Q: The target is a glycosyl hydrolase from Frankia casuarinae, possibly just one domain, with this sequence: MFRDCFRKIATAIRSTDSEVKIDWTFNAHASPVPSGNSPWGAYPGDEYVDYVGIDAYDHFPPSKDEATWNKQCEDVNGLCYVIRFAREHGKKVGVGEWGVASCSGDGGGDNPFYIQKMFDTFKAASDVMGYDAYFSDPTPGNVCSTITNGGQNPKAAAMYKKLFGSGAS

The starting design is an 84-residue minibinder: MPLQYFIRIERAGGRWIAGLTLAPPTDDLADLPAVDVTDDELRAFISRAVRRSRRRRVRETFPVTPLSPDRPRLVLYPSEVVDF

Backbone model:
Amino acid sequence: MFRDCFRKIATAIRSTDSEVKIDWTFNAHASPVPSGNSPWGAYPGDEYVDYVGIDAYDHFPPSKDEATWNKQCEDVNGLCYVIRFAREHGKKVGVGEWGVASCSGDGGGDNPFYIQKMFDTFKAASDVMGYDAYFSDPTPGNVCSTITNGGQNPKAAAMYKKLFGSGAS
Amino acid sequence: MPLQYFIRIERAGGRWIAGLTLAPPTDDLADLPAVDVTDDELRAFISRAVRRSRRRRVRETFPVTPLSPDRPRLVLYPSEVVDF
Repeated sequence: MFRDCFRKIATAIRSTDSEVKIDWTFNAHASPVPSGNSPWGAYPGDEYVDYVGIDAYDHFPPSKDEATWNKQCEDVNGLCYVIRFAREHGKKVGVGEWGVASCSGDGGGDNPFYIQKMFDTFKAASDVMGYDAYFSDPTPGNVCSTITNGGQNPKAAAMYKKLFGSGAS
Repeated sequence: MPLQYFIRIERAGGRWIAGLTLAPPTDDLADLPAVDVTDDELRAFISRAVRRSRRRRVRETFPVTPLSPDRPRLVLYPSEVVDF
């Protein structure tokens, strides 16, 4: 059902413009199942996918230290798992949205540690990382991830600028 | 609420990316009308969205919900326009 729908959409995109690359992705905190359950049954097959992706935020659970980061990243719907899957399947990784979560009830807040870990993880996976895009959104009731001056997350913003600032965009 | 593909057609990492995100709909999608479409109608809709995104250099975001094993349902949702 979801696989067949994806395949139809991917085929339509490619027949319209072959320069457009296809990214199959899921939202880690809004996946079909809670943390620890698998979105991978909806994977449409290697022939339909250029990037394997994830939209990742620092919540449910947040990353406060190495142990909680490793649990978040190594989960079956976590970034580290996506990286391993992409390597095994000869694909690139796309992180179409990511950010801190300072309005979430179980979020890491203004968390520069999360920024550092994401940077280190992208760097260690440079063989397969295709792109990433920080989601800077101040909207109350969403994740509250903004990293601009005067924003919600000054410590995360400083860390982001330190690590990503020379090549951002 | 049923799961959907959120489709984003945007410029990222020096490439045009169509990101198909499997996620539950947001609350603002809950009351939107939806229509059953044929495969040809879906293809025509997708083709227009791709061309519009490329021409205008904007992000298009729209949900597509599978209704049955072989028939997608297109939710009538205004495209999100984001400069990049």

How does it sit?

A: All structures and binding effects here are predictions; no binder has been made or tested. The binder's second strand pairs with the target's strand at Lys21, Asp23 and Thr25. Its first helix and neighboring strands cover the target's helical face around Phe2, Phe6, Ile9 and Ile13, with salt bridges at the edges.

Q: Binder Ala12 rests against target Tyr131. Would A12L make the binder better?

A: Probably not; it looks worse, and no reliable binding pose emerges. Leucine may be too bulky for the space beside that ring. The starting design remains the baseline, the design to beat.

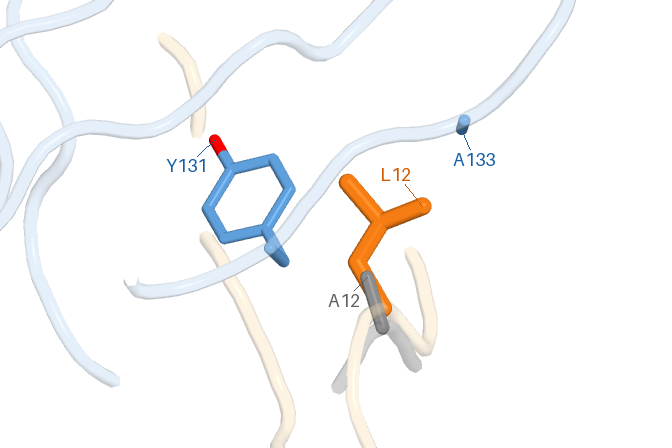
A12L near target Tyr131 and Ala133, with the old side chain gray, the new one orange and target residues blue. These views use one predicted model apiece and draw its polar contacts as dashes; the text follows the consensus of the predictions, so the two can differ.

Q: Binder Leu42 grazes target Lys8 and Ile9, and binder Val64 packs against that isoleucine. Could L42R+V64D boost binding?

A: No, it is predicted to reduce binding sharply, leaving no dependable pose. Both mutations put charge near a hydrophobic surface, where shedding water is costly, so either could be responsible.

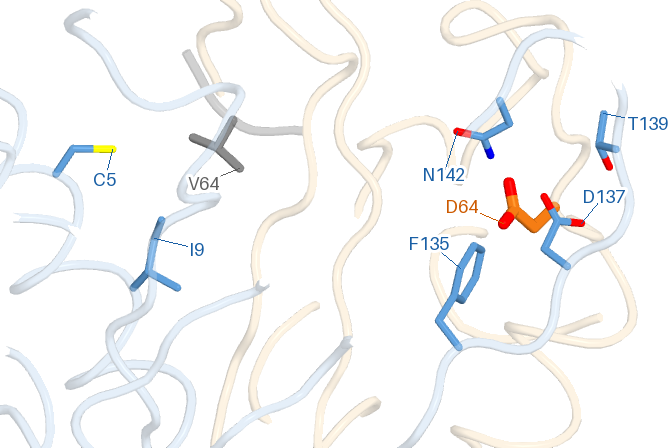
V64D laid onto the baseline pose, near target Cys5 and Ile9.

Q: In a binder loop, Ser68 and Pro69 brush target Met1, and the proline also brushes target Asp4. After S68L+P69I, how well does it bind?

A: Probably far less well. The prediction settles on no clear arrangement. The loop may not accommodate these larger side chains, but their effects cannot be separated.

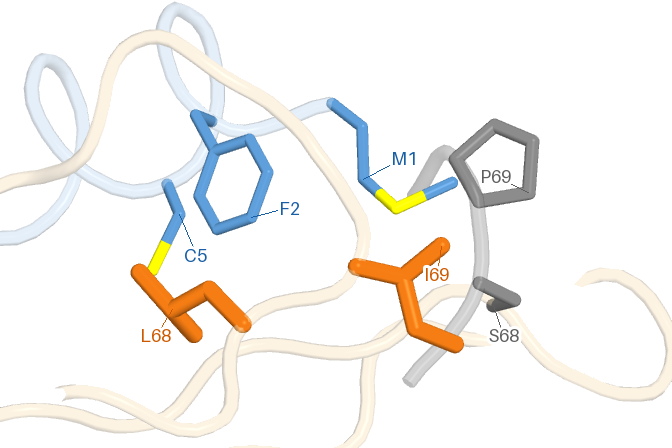
S68L+P69I laid onto the baseline pose, near target Met1, Phe2 and Cys5.

Q: What does P69L alone, replacing that same lightly touching proline, do to affinity?

A: It is predicted to raise it, and this mutant becomes the baseline. Leu69 only skims target Met1. Elsewhere, binder Arg59 gains a salt bridge to target Glu97, while binder Leu3 leaves target Pro32. The local contacts explain little; perhaps the binder settles differently.

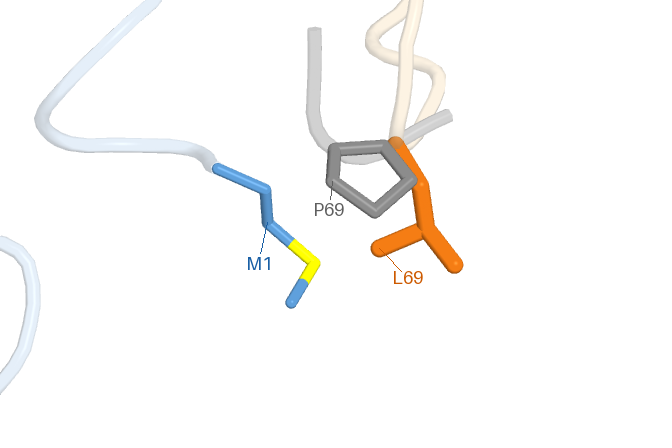
P69L beside target Met1.

Q: Binder Tyr5 packs against target Phe2, Cys5 and Phe6 and hydrogen-bonds to the Phe2 backbone. Binder Arg51 lies against target Thr16. How does binding shift, if at all, with Y5D+R51M?

A: It shifts steeply downward in the prediction, with no trustworthy pose. Trading an aromatic ring for a charge among phenylalanines is a plausible cause, though R51M may contribute.

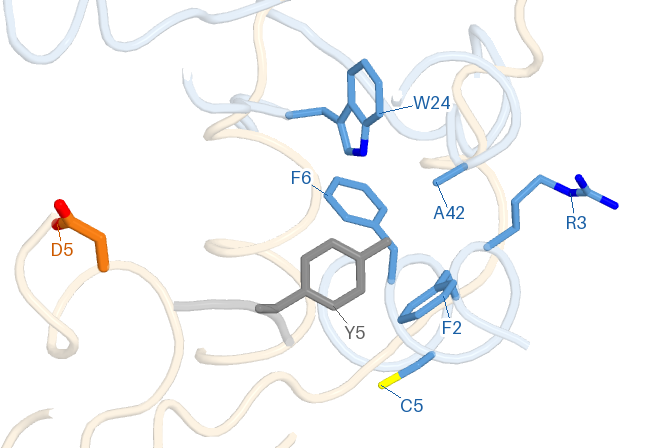
Y5D laid onto the baseline pose, near target Phe2, Cys5 and Phe6.

Q: Binder Ile7 contacts target Ile9, and binder Gly19 just reaches target Asp23. Binder Leu20 packs against target Phe6 and Ile9 while pairing with the target's strand. Would I7V+G19R+L20I make the binder better?

A: Probably, yes, and all three carry forward. Arg19 lies along target Asp23 and Gly96 and forms salt bridges with Asp55 and Glu97, while binder Arg59 loses its bridge. Val7 keeps its contact. Ile20 retains the pairing and target Phe6 but gives up Ile9, which binder Tyr5 now reaches. A positive charge suits that acidic patch, though no mutant isolates its contribution.

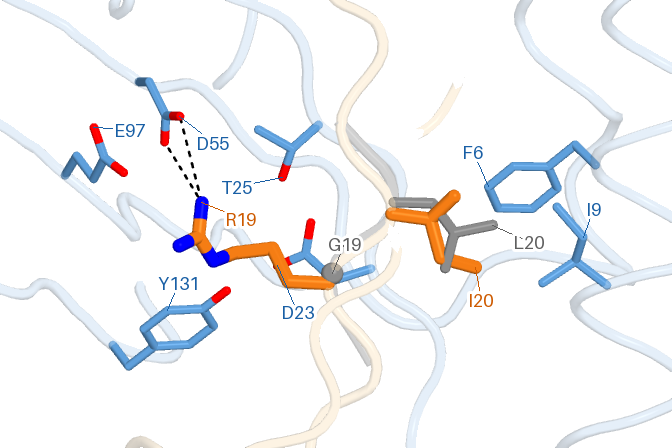
G19R and L20I near target Phe6, Asp23, Asp55 and Glu97.

Q: Binder Ile46, in the first helix, nestles against target Ile9, Ala12 and Ile13. Could I46K strengthen binding?

A: No, it is expected to weaken it greatly, and no convincing pose remains. Lysine would presumably bury its charge among nonpolar side chains with nothing to balance it.

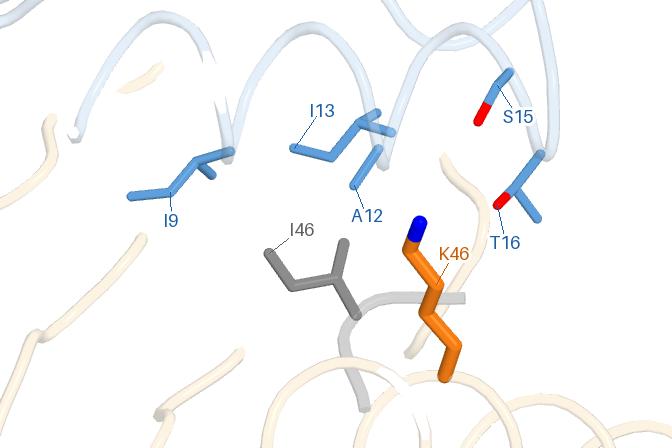
I46K laid onto the baseline pose, near target Ile9, Ala12 and Ile13.

Q: Binder Tyr5 now spans target Phe2, Cys5, Phe6 and Ile9. After Y5G, how well does the binder bind?

A: Probably less well. Glycine barely reaches target Phe2, the hydrogen bond disappears, and binder Pro66 loses target Phe2 and Cys5. Binder Ile20 and Leu22 pick up contacts, but apparently cannot make up for the missing ring.

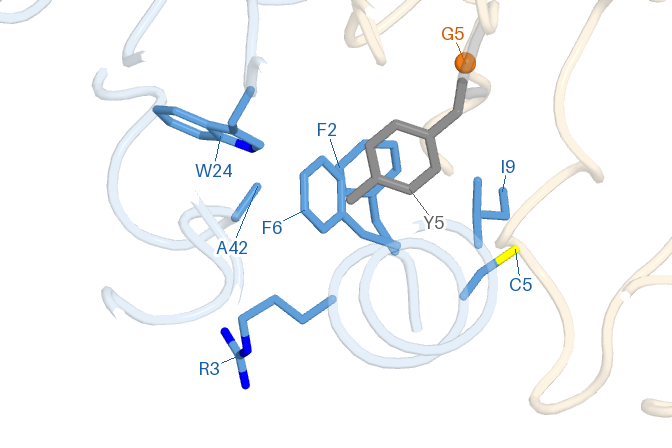
Y5G near target Phe2, Cys5, Phe6 and Ile9.

Q: Binder Leu3 touches target Phe2, and binder Pro66 touches target Met1, Phe2 and Cys5. What does L3A+P66V do to affinity?

A: It leaves predicted affinity about level, so the baseline stands. Ala3 still meets target Phe2, Val66 keeps only Cys5, and binder Ile20 regains target Ile9. These edge positions seem to tolerate small nonpolar replacements.

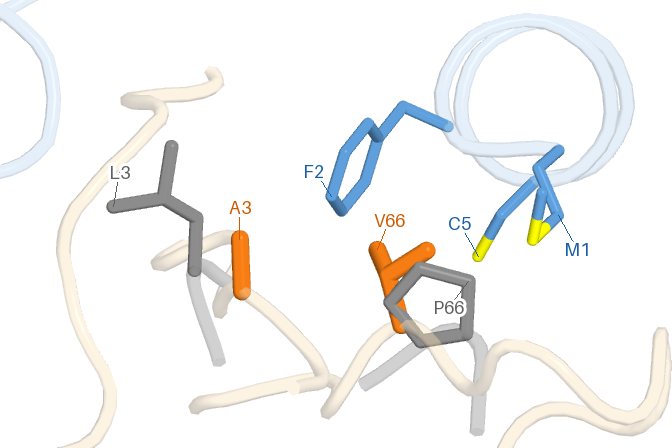
L3A+P66V near target Met1, Phe2 and Cys5.

Q: Binder Arg43 leans on target Ala12. Does binding shift with R43H?

A: It is predicted to fall a long way. His43 keeps that contact and adds a hydrogen bond to target Ser15, and other contacts appear farther off. However, packing is lost between binder Asp39, Ile46 and Arg54 and target Lys8, Ile9 and Val20, respectively. The helix may sit less snugly, which a new hydrogen bond need not offset.

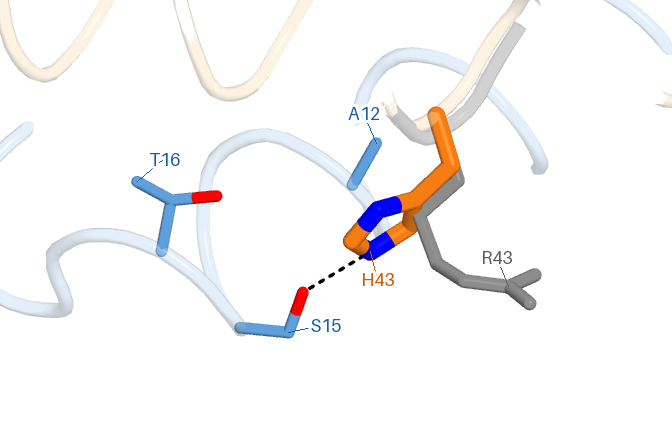
R43H near target Ala12, Ser15 and Thr16.

Q: Binder Arg8 forms a salt bridge with target Glu97, binder Arg19 bridges to target Asp55 and Glu97, and binder Ile20 contacts target Phe6. Would R8H+R19H+I20K make the binder better?

A: Probably not; it looks much worse and has no credible pose. Histidine is shorter than arginine and mostly neutral, so the bridges likely fail, while lysine brings charge to a hydrophobic site. The blame cannot be divided.

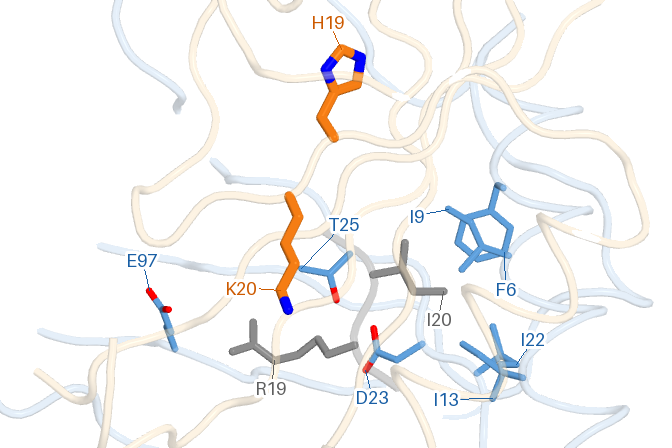
R19H and I20K laid onto the baseline pose, near target Phe6, Asp23 and Glu97.

Q: Neither binder Pro72, in the fifth strand, nor the terminal Phe84 has a lasting target contact. Could P72F+F84R boost binding?

A: Yes, it is predicted to, and both join the baseline. Phe72 packs against target Cys5, while Arg84 stays off the interface. Binder Arg15 now packs against and hydrogen-bonds to target Tyr51, and the binder's Leu69 backbone bonds to target Lys8. The ring plausibly extends the hydrophobic cover, although F84R could help indirectly.

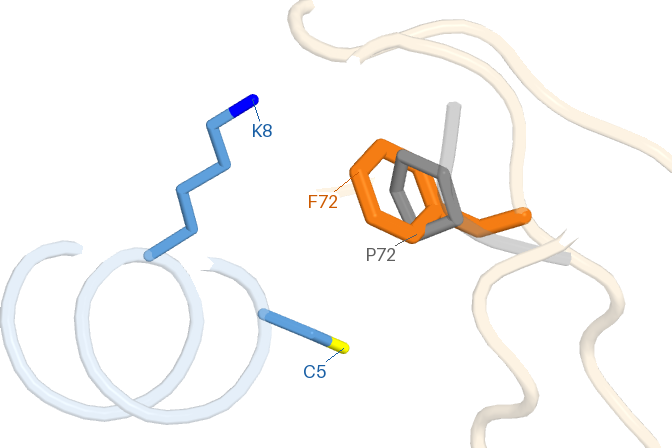
P72F near target Cys5 and Lys8.

Q: Binder Ala30 sits in a loop without steady target contact, and binder Val50 presses on target Ile13 and Thr16. After A30L+V50T, how well does it bind?

A: Probably much less well. Leu30 stays clear of the target, and Thr50 merely grazes target Thr16 and Val20. Binder Val7 and Arg15 also lose target Ile9 and Tyr51, respectively. Threonine resembles valine in shape, but its hydroxyl may suit this nonpolar spot poorly. An effect of A30L remains possible.

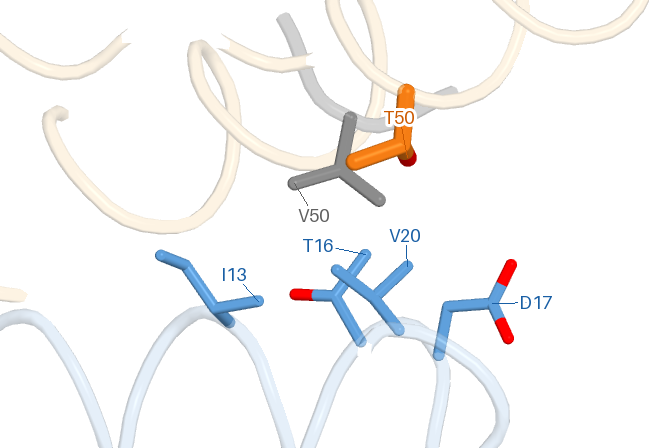
V50T near target Ile13, Thr16 and Val20.

Q: Binder Gln4 only brushes target Phe2. What does Q4G do to affinity?

A: Predicted affinity is essentially unchanged, and the baseline stays. Glycine makes a similar glancing contact, and binder Leu22 adds target Phe26. The glutamine side chain seems to contribute little.

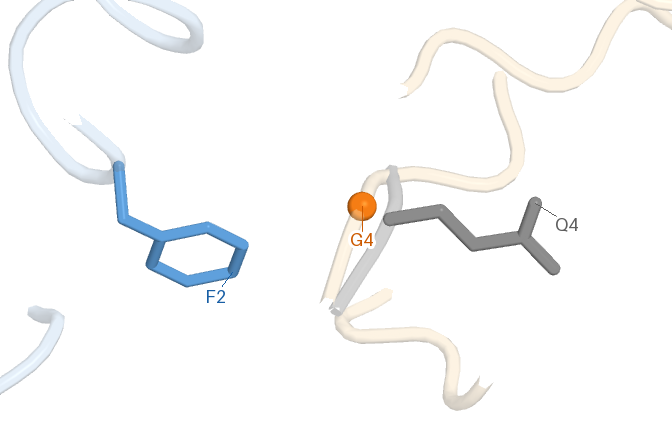
Q4G beside target Phe2.

Q: Binder Asp28 has no regular target partner, while binder Leu69 packs against target Met1 and bonds through its backbone to target Lys8. Adding mutations there to the one at Gln4, how does binding shift with Q4G+D28E+L69P?

A: It is not expected to shift appreciably, so none is kept. Gly4 still brushes target Phe2, and Glu28 finds no partner. Pro69 loses target Met1 but keeps the backbone bond. Binder Arg15 leaves target Tyr51, while binder Leu3 and Leu22 gain target Val33 and Phe26, respectively. Leucine's earlier advantage at position 69 may depend on its surroundings.

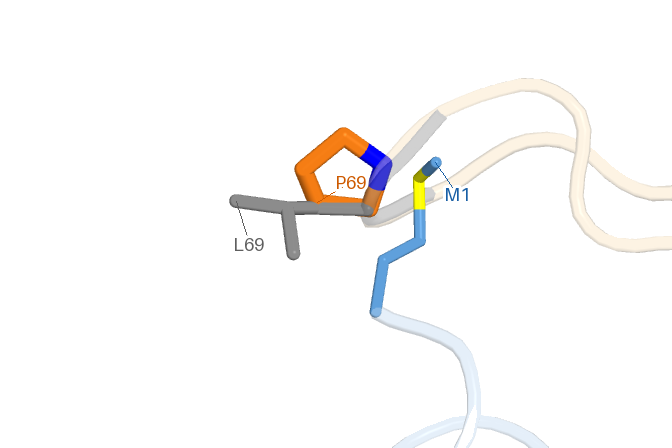
L69P beside target Met1.

Q: Which design comes out best?

A: The one carrying I7V+G19R+L20I+P69L+P72F+F84R. It is predicted to bind far better than the start, with a confidently modelled interface. Its sequence is: MPLQYFVRIERAGGRWIARITLAPPTDDLADLPAVDVTDDELRAFISRAVRRSRRRRVRETFPVTPLSLDRFRLVLYPSEVVDR

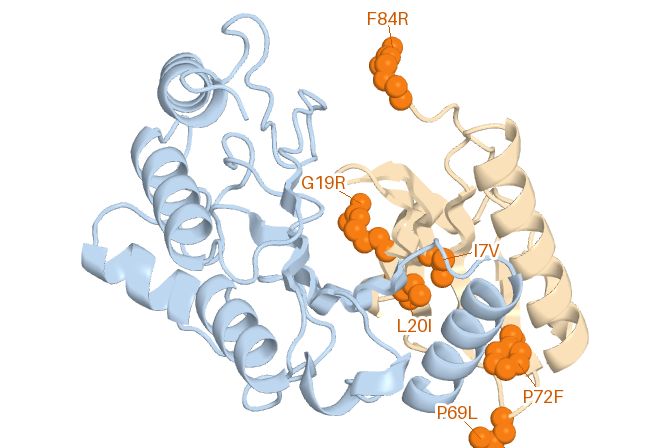
The whole final complex, with the target pale blue, the binder pale orange and side chains that differ from the start as orange spheres.

Q: What does this target want from a binder?

A: The predictions favor backbone pairing from binder Trp16, Ala18, Ile20 and Leu22 to target Lys21, Asp23 and Thr25, alongside nonpolar cover for the target's helical face. Binder Tyr5 and Ile46 have the clearest support, with a ring at the first and a hydrophobic side chain at the second. Binder Val7, Ile20, Val50, Val64 and Phe72 complete that cover.

They also favor arginines at binder positions 8 and 19, facing the target's acidic Asp55 and Glu97 patch, though that evidence comes from combined mutations. Binder position 12 does better with alanine than leucine, and position 43 with arginine than histidine. Positions 3, 4, 28 and 66 appear more forgiving.

The main thing to avoid, by these predictions, is a charged or polar group in the hydrophobic contact area, particularly at binder position 46 and probably at 5, 20, 50 and 64.